# Editing a minibinder against a DUF6950 domain-containing protein

The binder covers a strand of the target, the end of a neighbouring helix and the loops around them, a surface mixing hydrophobic and charged side chains. The target is a DUF6950 domain-containing protein from Asticcacaulis sp. AC466, and the minibinder has 70 residues.

Target sequence: MNSNRLGGFLDRAFDTPFGWRTHDCLIWPANWVALVSGRDPAAPWRNAYHDARSALRLVSDAGGIEALVRTAMAREGFEMTDTPTVGDVGLVHIISGRGVAELAGGICTAPGHWCNLTANGLLEGRARHALAFRIEAA

Starting binder: MRLPEKLAAALRAALAVIEEMRRKGYPEARGRIRLDIDDDDDDDEDDAPVRVTVEVLLIPGKTGERRFDF

Predicted structure:
């Protein structure tokens, strides 16, 4: 069930231009969660920023990206998992082109594999999660 | 080369393709970048081969694909 819907969602994400607040590394996984579960962990964020600078302020005010995500997901009743599977979401360690590790929101495509939205498009592959949340269809 | 350096180099190669397409007349080009690590063998994980596949969306309905091994 979730794998078929995810494939279509990824294809649409590839076709959609990057945009802060609408189609970015934080909002994009939340859009998937809302579609599948009917609950929107990003609802408080959707009016809280409009560019990279205001996004960083939101993150800083929350105490970091991990705190921001944990609070938002807990508020909507999503449970953490140590064994994410296809369609789950989380924060993932990715490597930039400069070799710097960063945390980014992503969608699990298989155990140990993730897809992340960036300004240049989708990045897929093996990665370690820092946090992961079980997403069940409504 | 060590695995983190291979991953960074692979990502840079994919980004270079996208930037090249932007310069060649597709300013809104973007990619779907897949990094594959072959570390299931008895090889040292720090020395695992990396393949990067980048599918580039040039304009709606037009894509290209490139692959690199590291």
């Amino acid at each position: 069930m979730n794998s078929n819907r995810l494939g279509g969602f990824l294809d649409r994400a590839f076709d959609t231009p990057f945009g802060w607040r609408t189609h970015d590394c934080l909002i994009w996984p939340a859009n998937w969660v809302a579609l599948v579960s009917g609950r929107d962990p990003a609802a408080p964020w959707r009016n809280a920023y409009h560019d990279a600078r205001s996004a960083l302020r939101l993150v800083s005010d929350a105490g970091g990206i991990e705190a921001l995500v944990r609070t938002a997901m807990a508020r909507e009743g999503f449970e953490m998992t140590d064994t994410p599977t296809v369609g789950d979401v989380g924060l993932v360690h990715i490597i930039s082109g400069r070799g710097v590790a960063e945390l980014a929101g992503g969608i699990c495509t298989a155990p140990g594999h993730w897809c992340n939205l960036t300004a240049n498009g989708l990045l897929e592959g093996r990665a370690r999660h820092a946090l992961a949340f079980r997403i069940e269809a409504a | 080369m060590r695995l983190p350096e291979k991953l960074a180099a692979a990502l840079r190669a994919a980004l270079a393709v996208i930037e090249e397409m932007r310069r060649k007349g597709y300013p809104e080009a973007r990619g779907r970048i897949r990094l594959d690590i072959d570390d299931d063998d008895d090889d040292d994980e720090d020395d695992a081969p990396v393949r990067v596949t980048v599918e580039v969306l040039l304009i709606p309905g037009k894509t290209g694909e490139r692959r690199f091994d590291f």

All structures and effects come from comparing computed models of the complex, and none is measured. Each round edits the best design so far, called the reference, and is judged against it.

## Round 1: Arg22 to Asn

Binder Arg22, in the first helix, hydrogen bonds to target Asn120. Replacing it with Asn is predicted to be very harmful, and the model no longer places the binder reliably. Asn can also form hydrogen bonds but is probably too short to make this one.

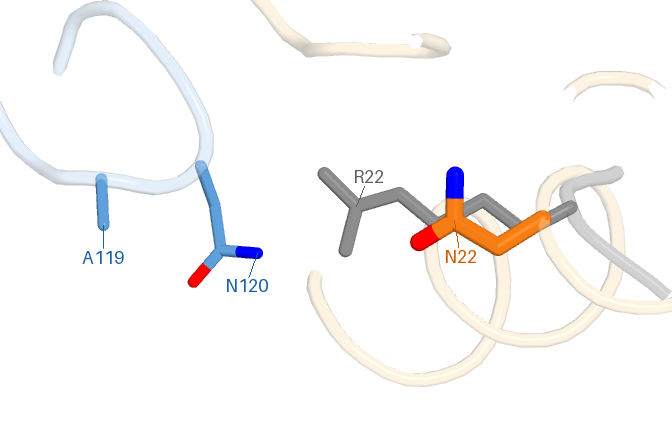
Arg22 to Asn near target Ala119 and Asn120, with the old side chain gray, the new one orange and target residues blue. In every panel, a dashed line is a polar contact in that particular model; a bond that most other predictions lack is treated as absent in the text.

## Round 2: Asp42 to Val

Asp42 lies in an acidic binder loop, without lasting target contact. Val is a predicted gain and joins the reference. It also stays clear of the target, so contacts do not explain the benefit.

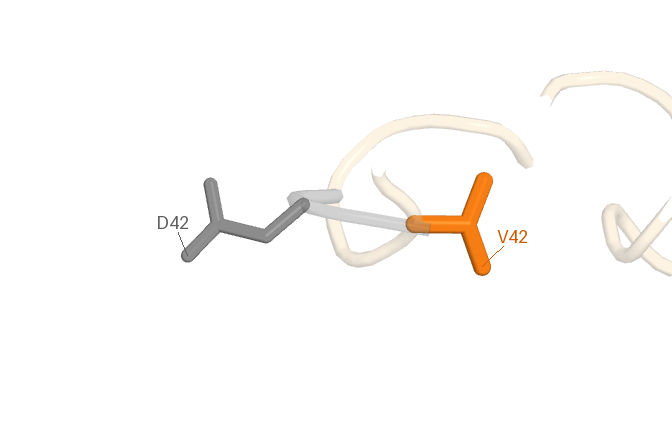
Asp42 to Val, with no target residue near enough to draw.

## Round 3: Leu15 to Ala, Arg22 to Glu, Arg34 to Tyr

Binder Leu15 and Arg22 meet target Asn120 from the first helix, while Arg34, in the first strand, forms a salt bridge with target Glu124. Together the edits bring a large predicted loss and leave the binding mode uncertain. Losing Arg22 may suffice, as in round 1, but the effects cannot be separated.

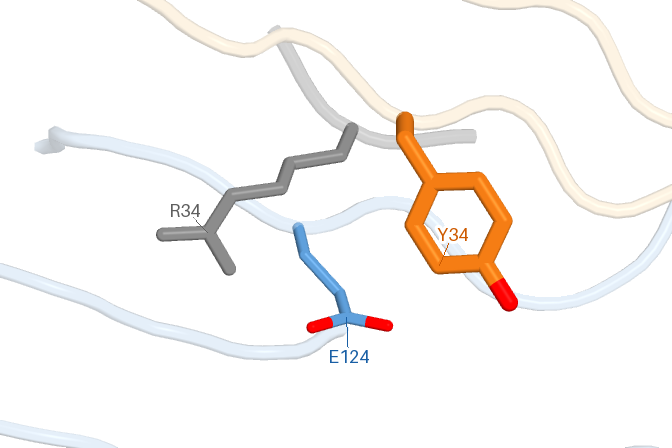
Arg34 to Tyr beside target Glu124, with the variant laid onto the reference pose.

## Round 4: Arg23 to Ala, Leu35 to Ile, Gly64 to Ile

Binder Leu35, in the first strand, rests against target Leu123 and pairs its backbone with Glu124. Arg23 (first helix) and Gly64 (third strand) have no regular target partner. The variant is predicted to bind more tightly and becomes the reference. Ile35 keeps both contacts, and the other two positions gain none. Beta-branched Ile may favor strand structure, but no single edit can be credited.

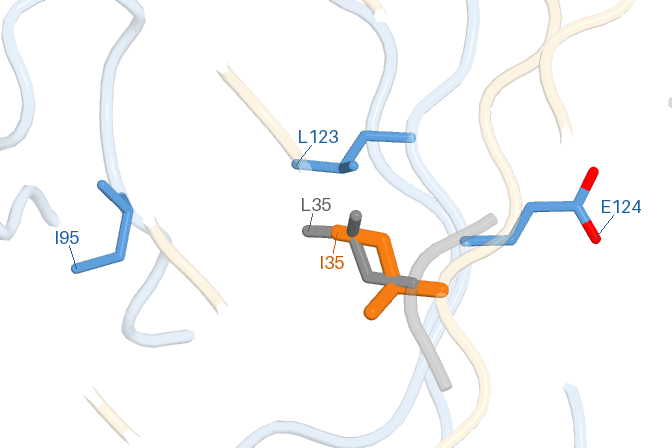
Leu35 to Ile near target Ile95, Leu123 and Glu124.

## Round 5: Ile33 to Trp

Binder Ile33, in the first strand, pairs its backbone with target Leu122 and Glu124 and lays its side chain on Leu123. Trp is predicted to be severely harmful, with no dependable complex emerging. Its bulky ring probably cannot fit while the strands stay paired.

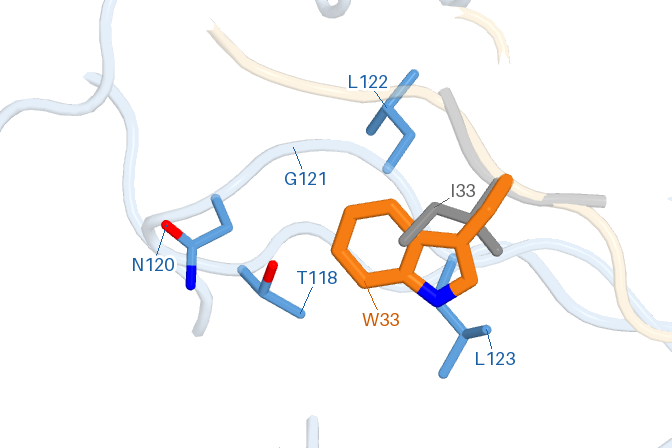
Ile33 to Trp near target Thr118 and Asn120 through Leu123.

## Round 6: Arg30 to Met

Binder Arg30, early in the first strand, hydrogen bonds to the backbone of target Phe14 and Asp15 and leans on Thr16 and Pro17. With Met, the binder is predicted to bind far more weakly, and its placement becomes unclear. Arg likely caps the carbonyls ending the target helix, which Met, lacking a side-chain donor, cannot do.

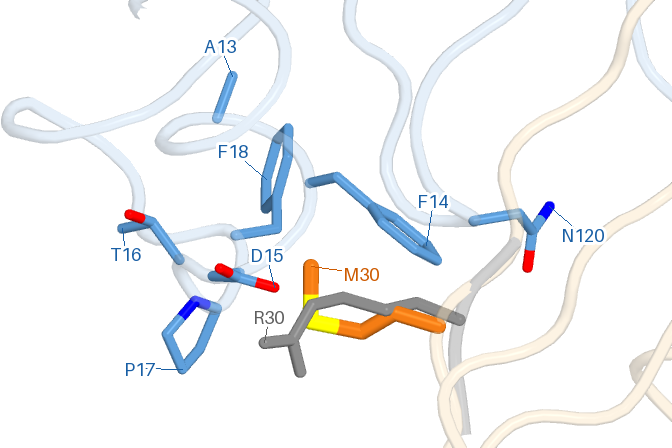
Arg30 to Met, laid onto the reference pose, near target Ala13 through Phe18 and Asn120.

## Round 7: Glu55 to Leu

Binder Glu55, in the second strand, lies against target Phe14. Leu is predicted to be harmless but no improvement, so the reference stands. It touches the same ring, suggesting that this contact needs no charge.

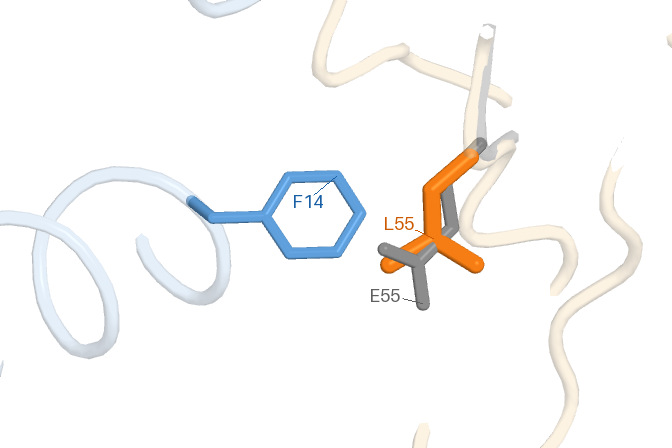
Glu55 to Leu beside target Phe14.

## Round 8: Arg30 to Glu

This edit reverses the charge of the binder residue bonded to the backbone of target Phe14 and Asp15. The predicted loss is large, and no trustworthy arrangement remains. A carboxylate cannot donate those hydrogen bonds and is probably repelled by Asp15.

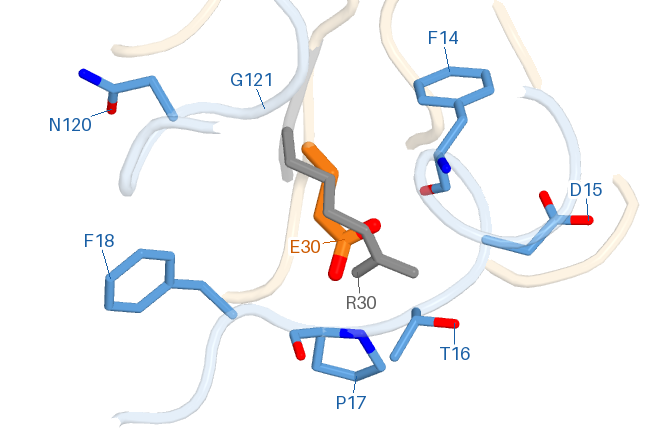
Arg30 to Glu, laid onto the reference pose, near target Phe14 through Phe18, Asn120 and Gly121.

## Round 9: Ile59 to Thr

Ile59, in the binder's second strand, has no consistent target contact. Thr is predicted to be neutral and is not kept. It also stays off the target, and its similar branching probably suits the strand.

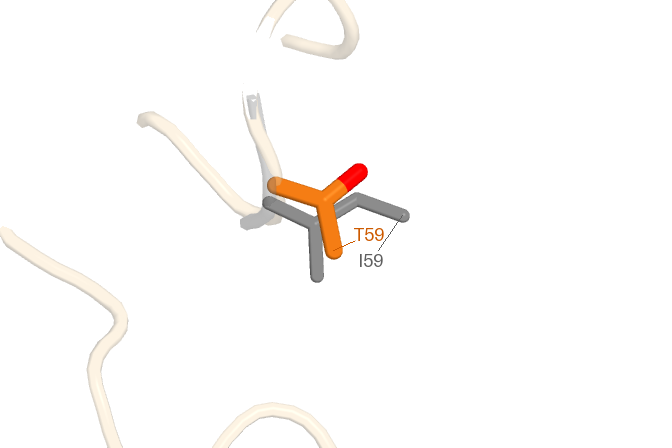
Ile59 to Thr, with no target residue in drawing range.

## Round 10: Arg30 to Ile

A branched hydrophobic residue replaces binder Arg30, which spans target Phe14 to Pro17. Ile is predicted to be very harmful, and the model cannot settle on a docking position. Three different replacements now point to a need for Arg's long reach and hydrogen-bond donors.

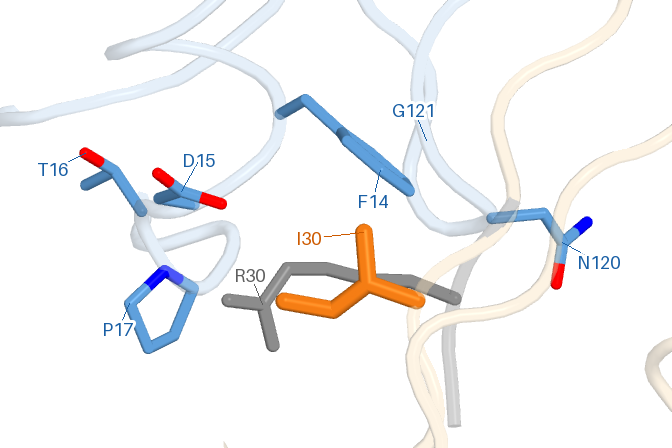
Arg30 to Ile, laid onto the reference pose, near target Phe14 through Pro17, Asn120 and Gly121.

## Round 11: Leu7 to Gln

Leu7, in the binder's first helix, makes no persistent target contact. Gln is predicted to be helpful and is carried forward. It rests on target Ile95, while binder Ala8 now touches target Gly97 and binder Arg12 hydrogen bonds to that glycine's backbone. The helix seems to settle closer to this target loop.

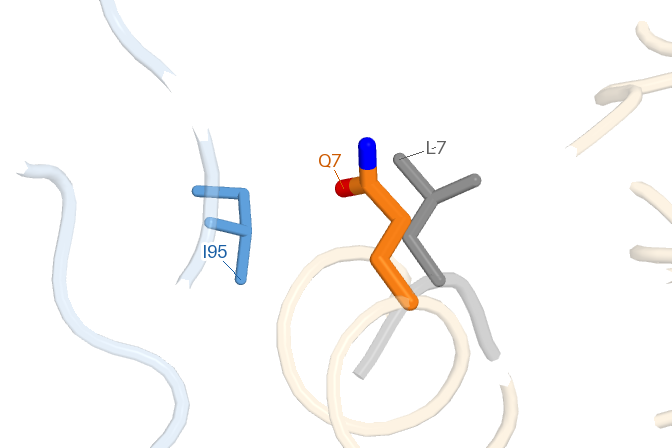
Leu7 to Gln beside target Ile95.

## Round 12: Asp39 to Lys

Binder Asp39, in the loop after the first strand, forms a salt bridge with target Arg126. The Lys variant is predicted to bind more weakly and is dropped. Two positive charges now sit close together, and repulsion probably replaces attraction. Binder Ala8 also loses touch with target Gly97.

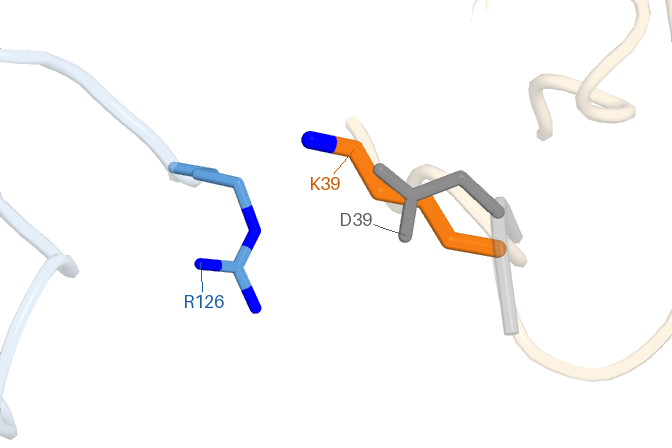
Asp39 to Lys beside target Arg126.

## Round 13: Gln7 to Asn, Ala8 to Ser, Leu11 to Phe

These binder helix residues touch target Ile95, Gly97 and Ser96, respectively. A large predicted loss follows the three edits. Asn7 and Ser8 lose contact, whereas Phe11 spreads across target Ser96, Gly97 and Leu123. Binder Arg12 stops packing against Gly97, and Ile35 against Leu123. The ring may wedge the surfaces apart, although its effect is not isolated.

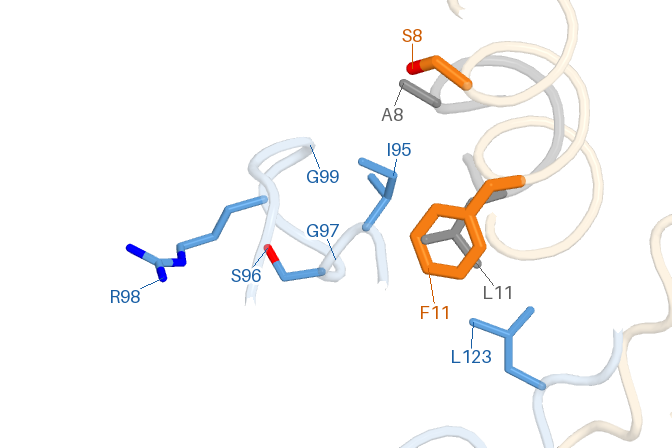
Leu11 to Phe and Ala8 to Ser near target Ile95 through Gly99 and Leu123.

## Round 14: Pro4 to Ile, Glu19 to Ala, Glu45 to Pro

In the binder's first helix, Pro4 grazes target Ile95 and Gly99, and Glu19 brushes target Asn120; the loop residue Glu45 has no stable contact. Predicted binding is essentially unchanged, and the reference stays. Ile4 sits more fully on Ile95 and Gly99, while Ala19 and Pro45 lack contacts. These positions may matter little, or their effects may cancel.

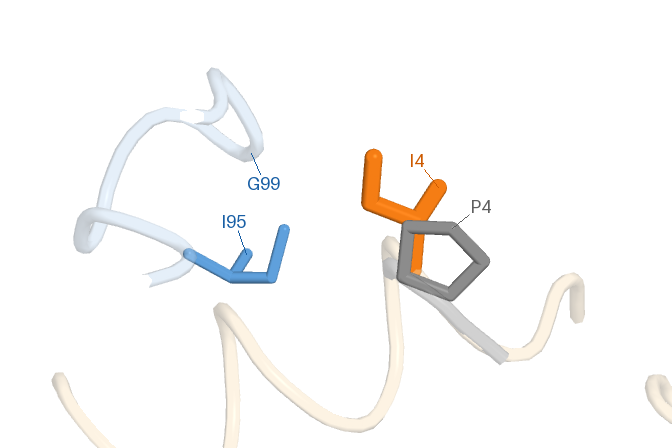
Pro4 to Ile near target Ile95 and Gly99.

## Round 15: Pro49 to Ser

Pro49 occupies a binder loop, out of regular contact with the target. Ser is predicted to make no real difference and is set aside. It gains no contact, and the loop apparently tolerates the extra flexibility.

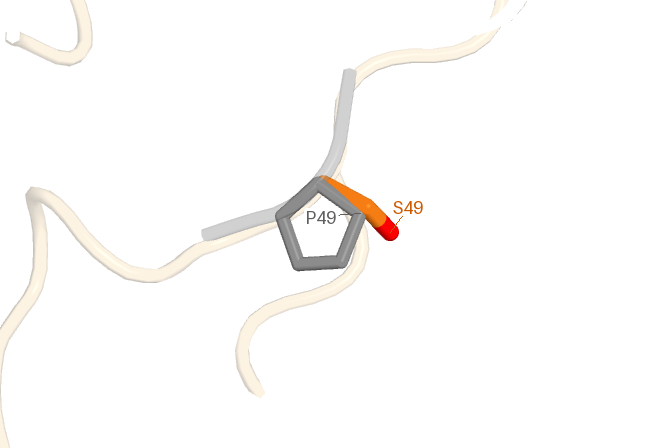
Pro49 to Ser, with no target residue close enough to show.

## Round 16: Pro4 to Ile, Met21 to Gln, Glu55 to Leu

Binder Pro4 skims target Ile95 and Gly99, Glu55 touches target Phe14, and Met21, in the first helix, has no lasting partner. The combination is predicted to be harmless, without displacing the reference. Ile4 and Leu55 repeat their earlier contacts, and Gln21 makes none. Extra hydrophobic surface at these sites appears to offer little.

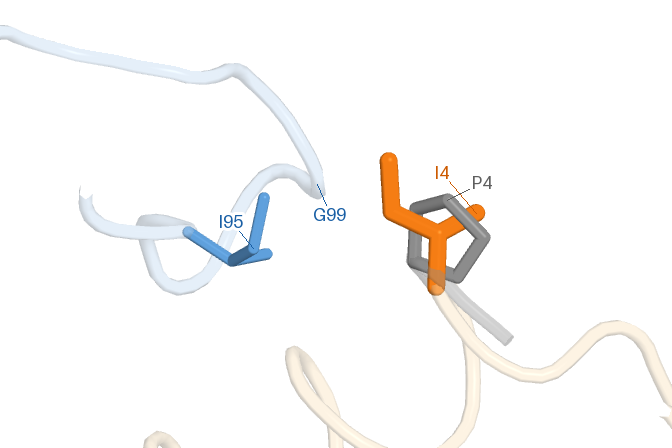
Pro4 to Ile in this variant, beside target Ile95 and Gly99.

## Round 17: Leu15 to Arg, Arg30 to Met, Glu55 to Met

Binder Leu15 rests on target Asn120, Arg30 grips the end of the target helix, and Glu55 meets target Phe14. The result is a predicted loss, so the edits are discarded. Arg15 hydrogen bonds to Asn120, while binder Arg22 loses that bond. Met30 shifts to target Phe18 and Asn120, Met55 stays on Phe14, and binder Leu57 gains target Asp15. Losing Arg30's hydrogen bonds is again a likely cost, though the accompanying edits may soften it relative to round 6.

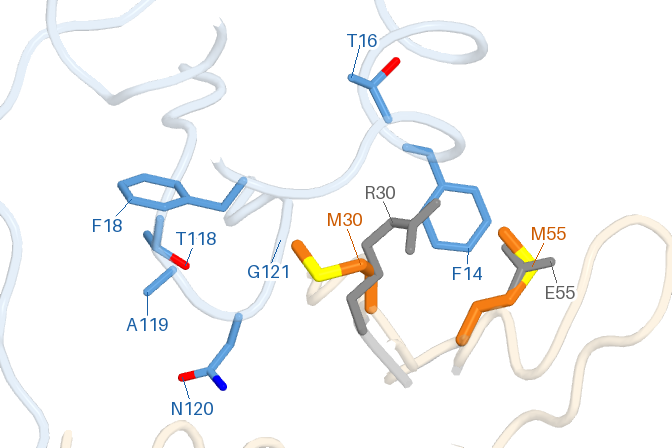
Arg30 to Met and Glu55 to Met near target Phe14, Thr16, Phe18 and Thr118 through Gly121.

## The final design

The best design is the reference from round 11, which carries Leu7 to Gln, Arg23 to Ala, Leu35 to Ile, Asp42 to Val and Gly64 to Ile. It is predicted to bind much more tightly than the starting binder, with a confidently modelled interface.

Final binder: MRLPEKQAAALRAALAVIEEMRAKGYPEARGRIRIDIDDDDVDDEDDAPVRVTVEVLLIPGKTIERRFDF

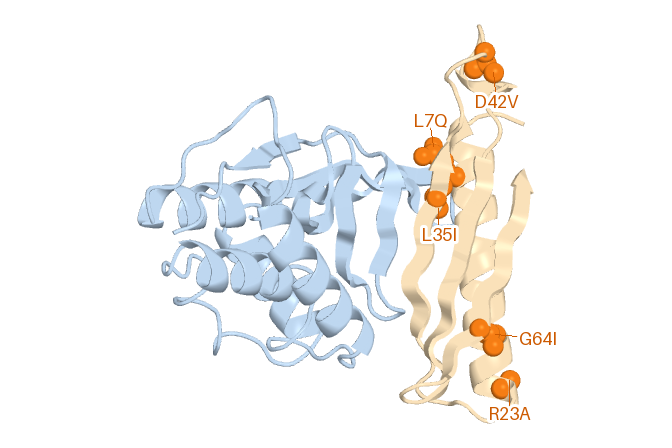
The final complex, with the target pale blue, the binder pale orange and side chains that differ from the start as orange spheres.

## What the target wants from a binder

The predictions favor a binder strand whose backbone, at Gly31, Ile33 and Ile35, pairs with target Asn120, Leu122 and Glu124, with medium-sized aliphatic side chains covering Leu123. They favor binder Arg30 at the end of the target helix, Arg22 reaching target Asn120, and an acid at position 39 facing target Arg126. Binder Arg32 bridges target Asp11 and Glu124, while Ile37 and Leu57 cover target Arg126 and Phe14, although these three positions are never edited.

Along target Ile95 to Gly97, the favored binder helix presents Gln7, Ala8, Leu11 and Arg12. Binder position 55 accepts Glu or Leu against target Phe14, and positions 4, 49 and 59 tolerate the edits tried without predicted gain.

The models argue against replacing binder Arg30, shortening Arg22, putting Trp at position 33 or a positive charge at 39, and combining Asn7, Ser8 and Phe11.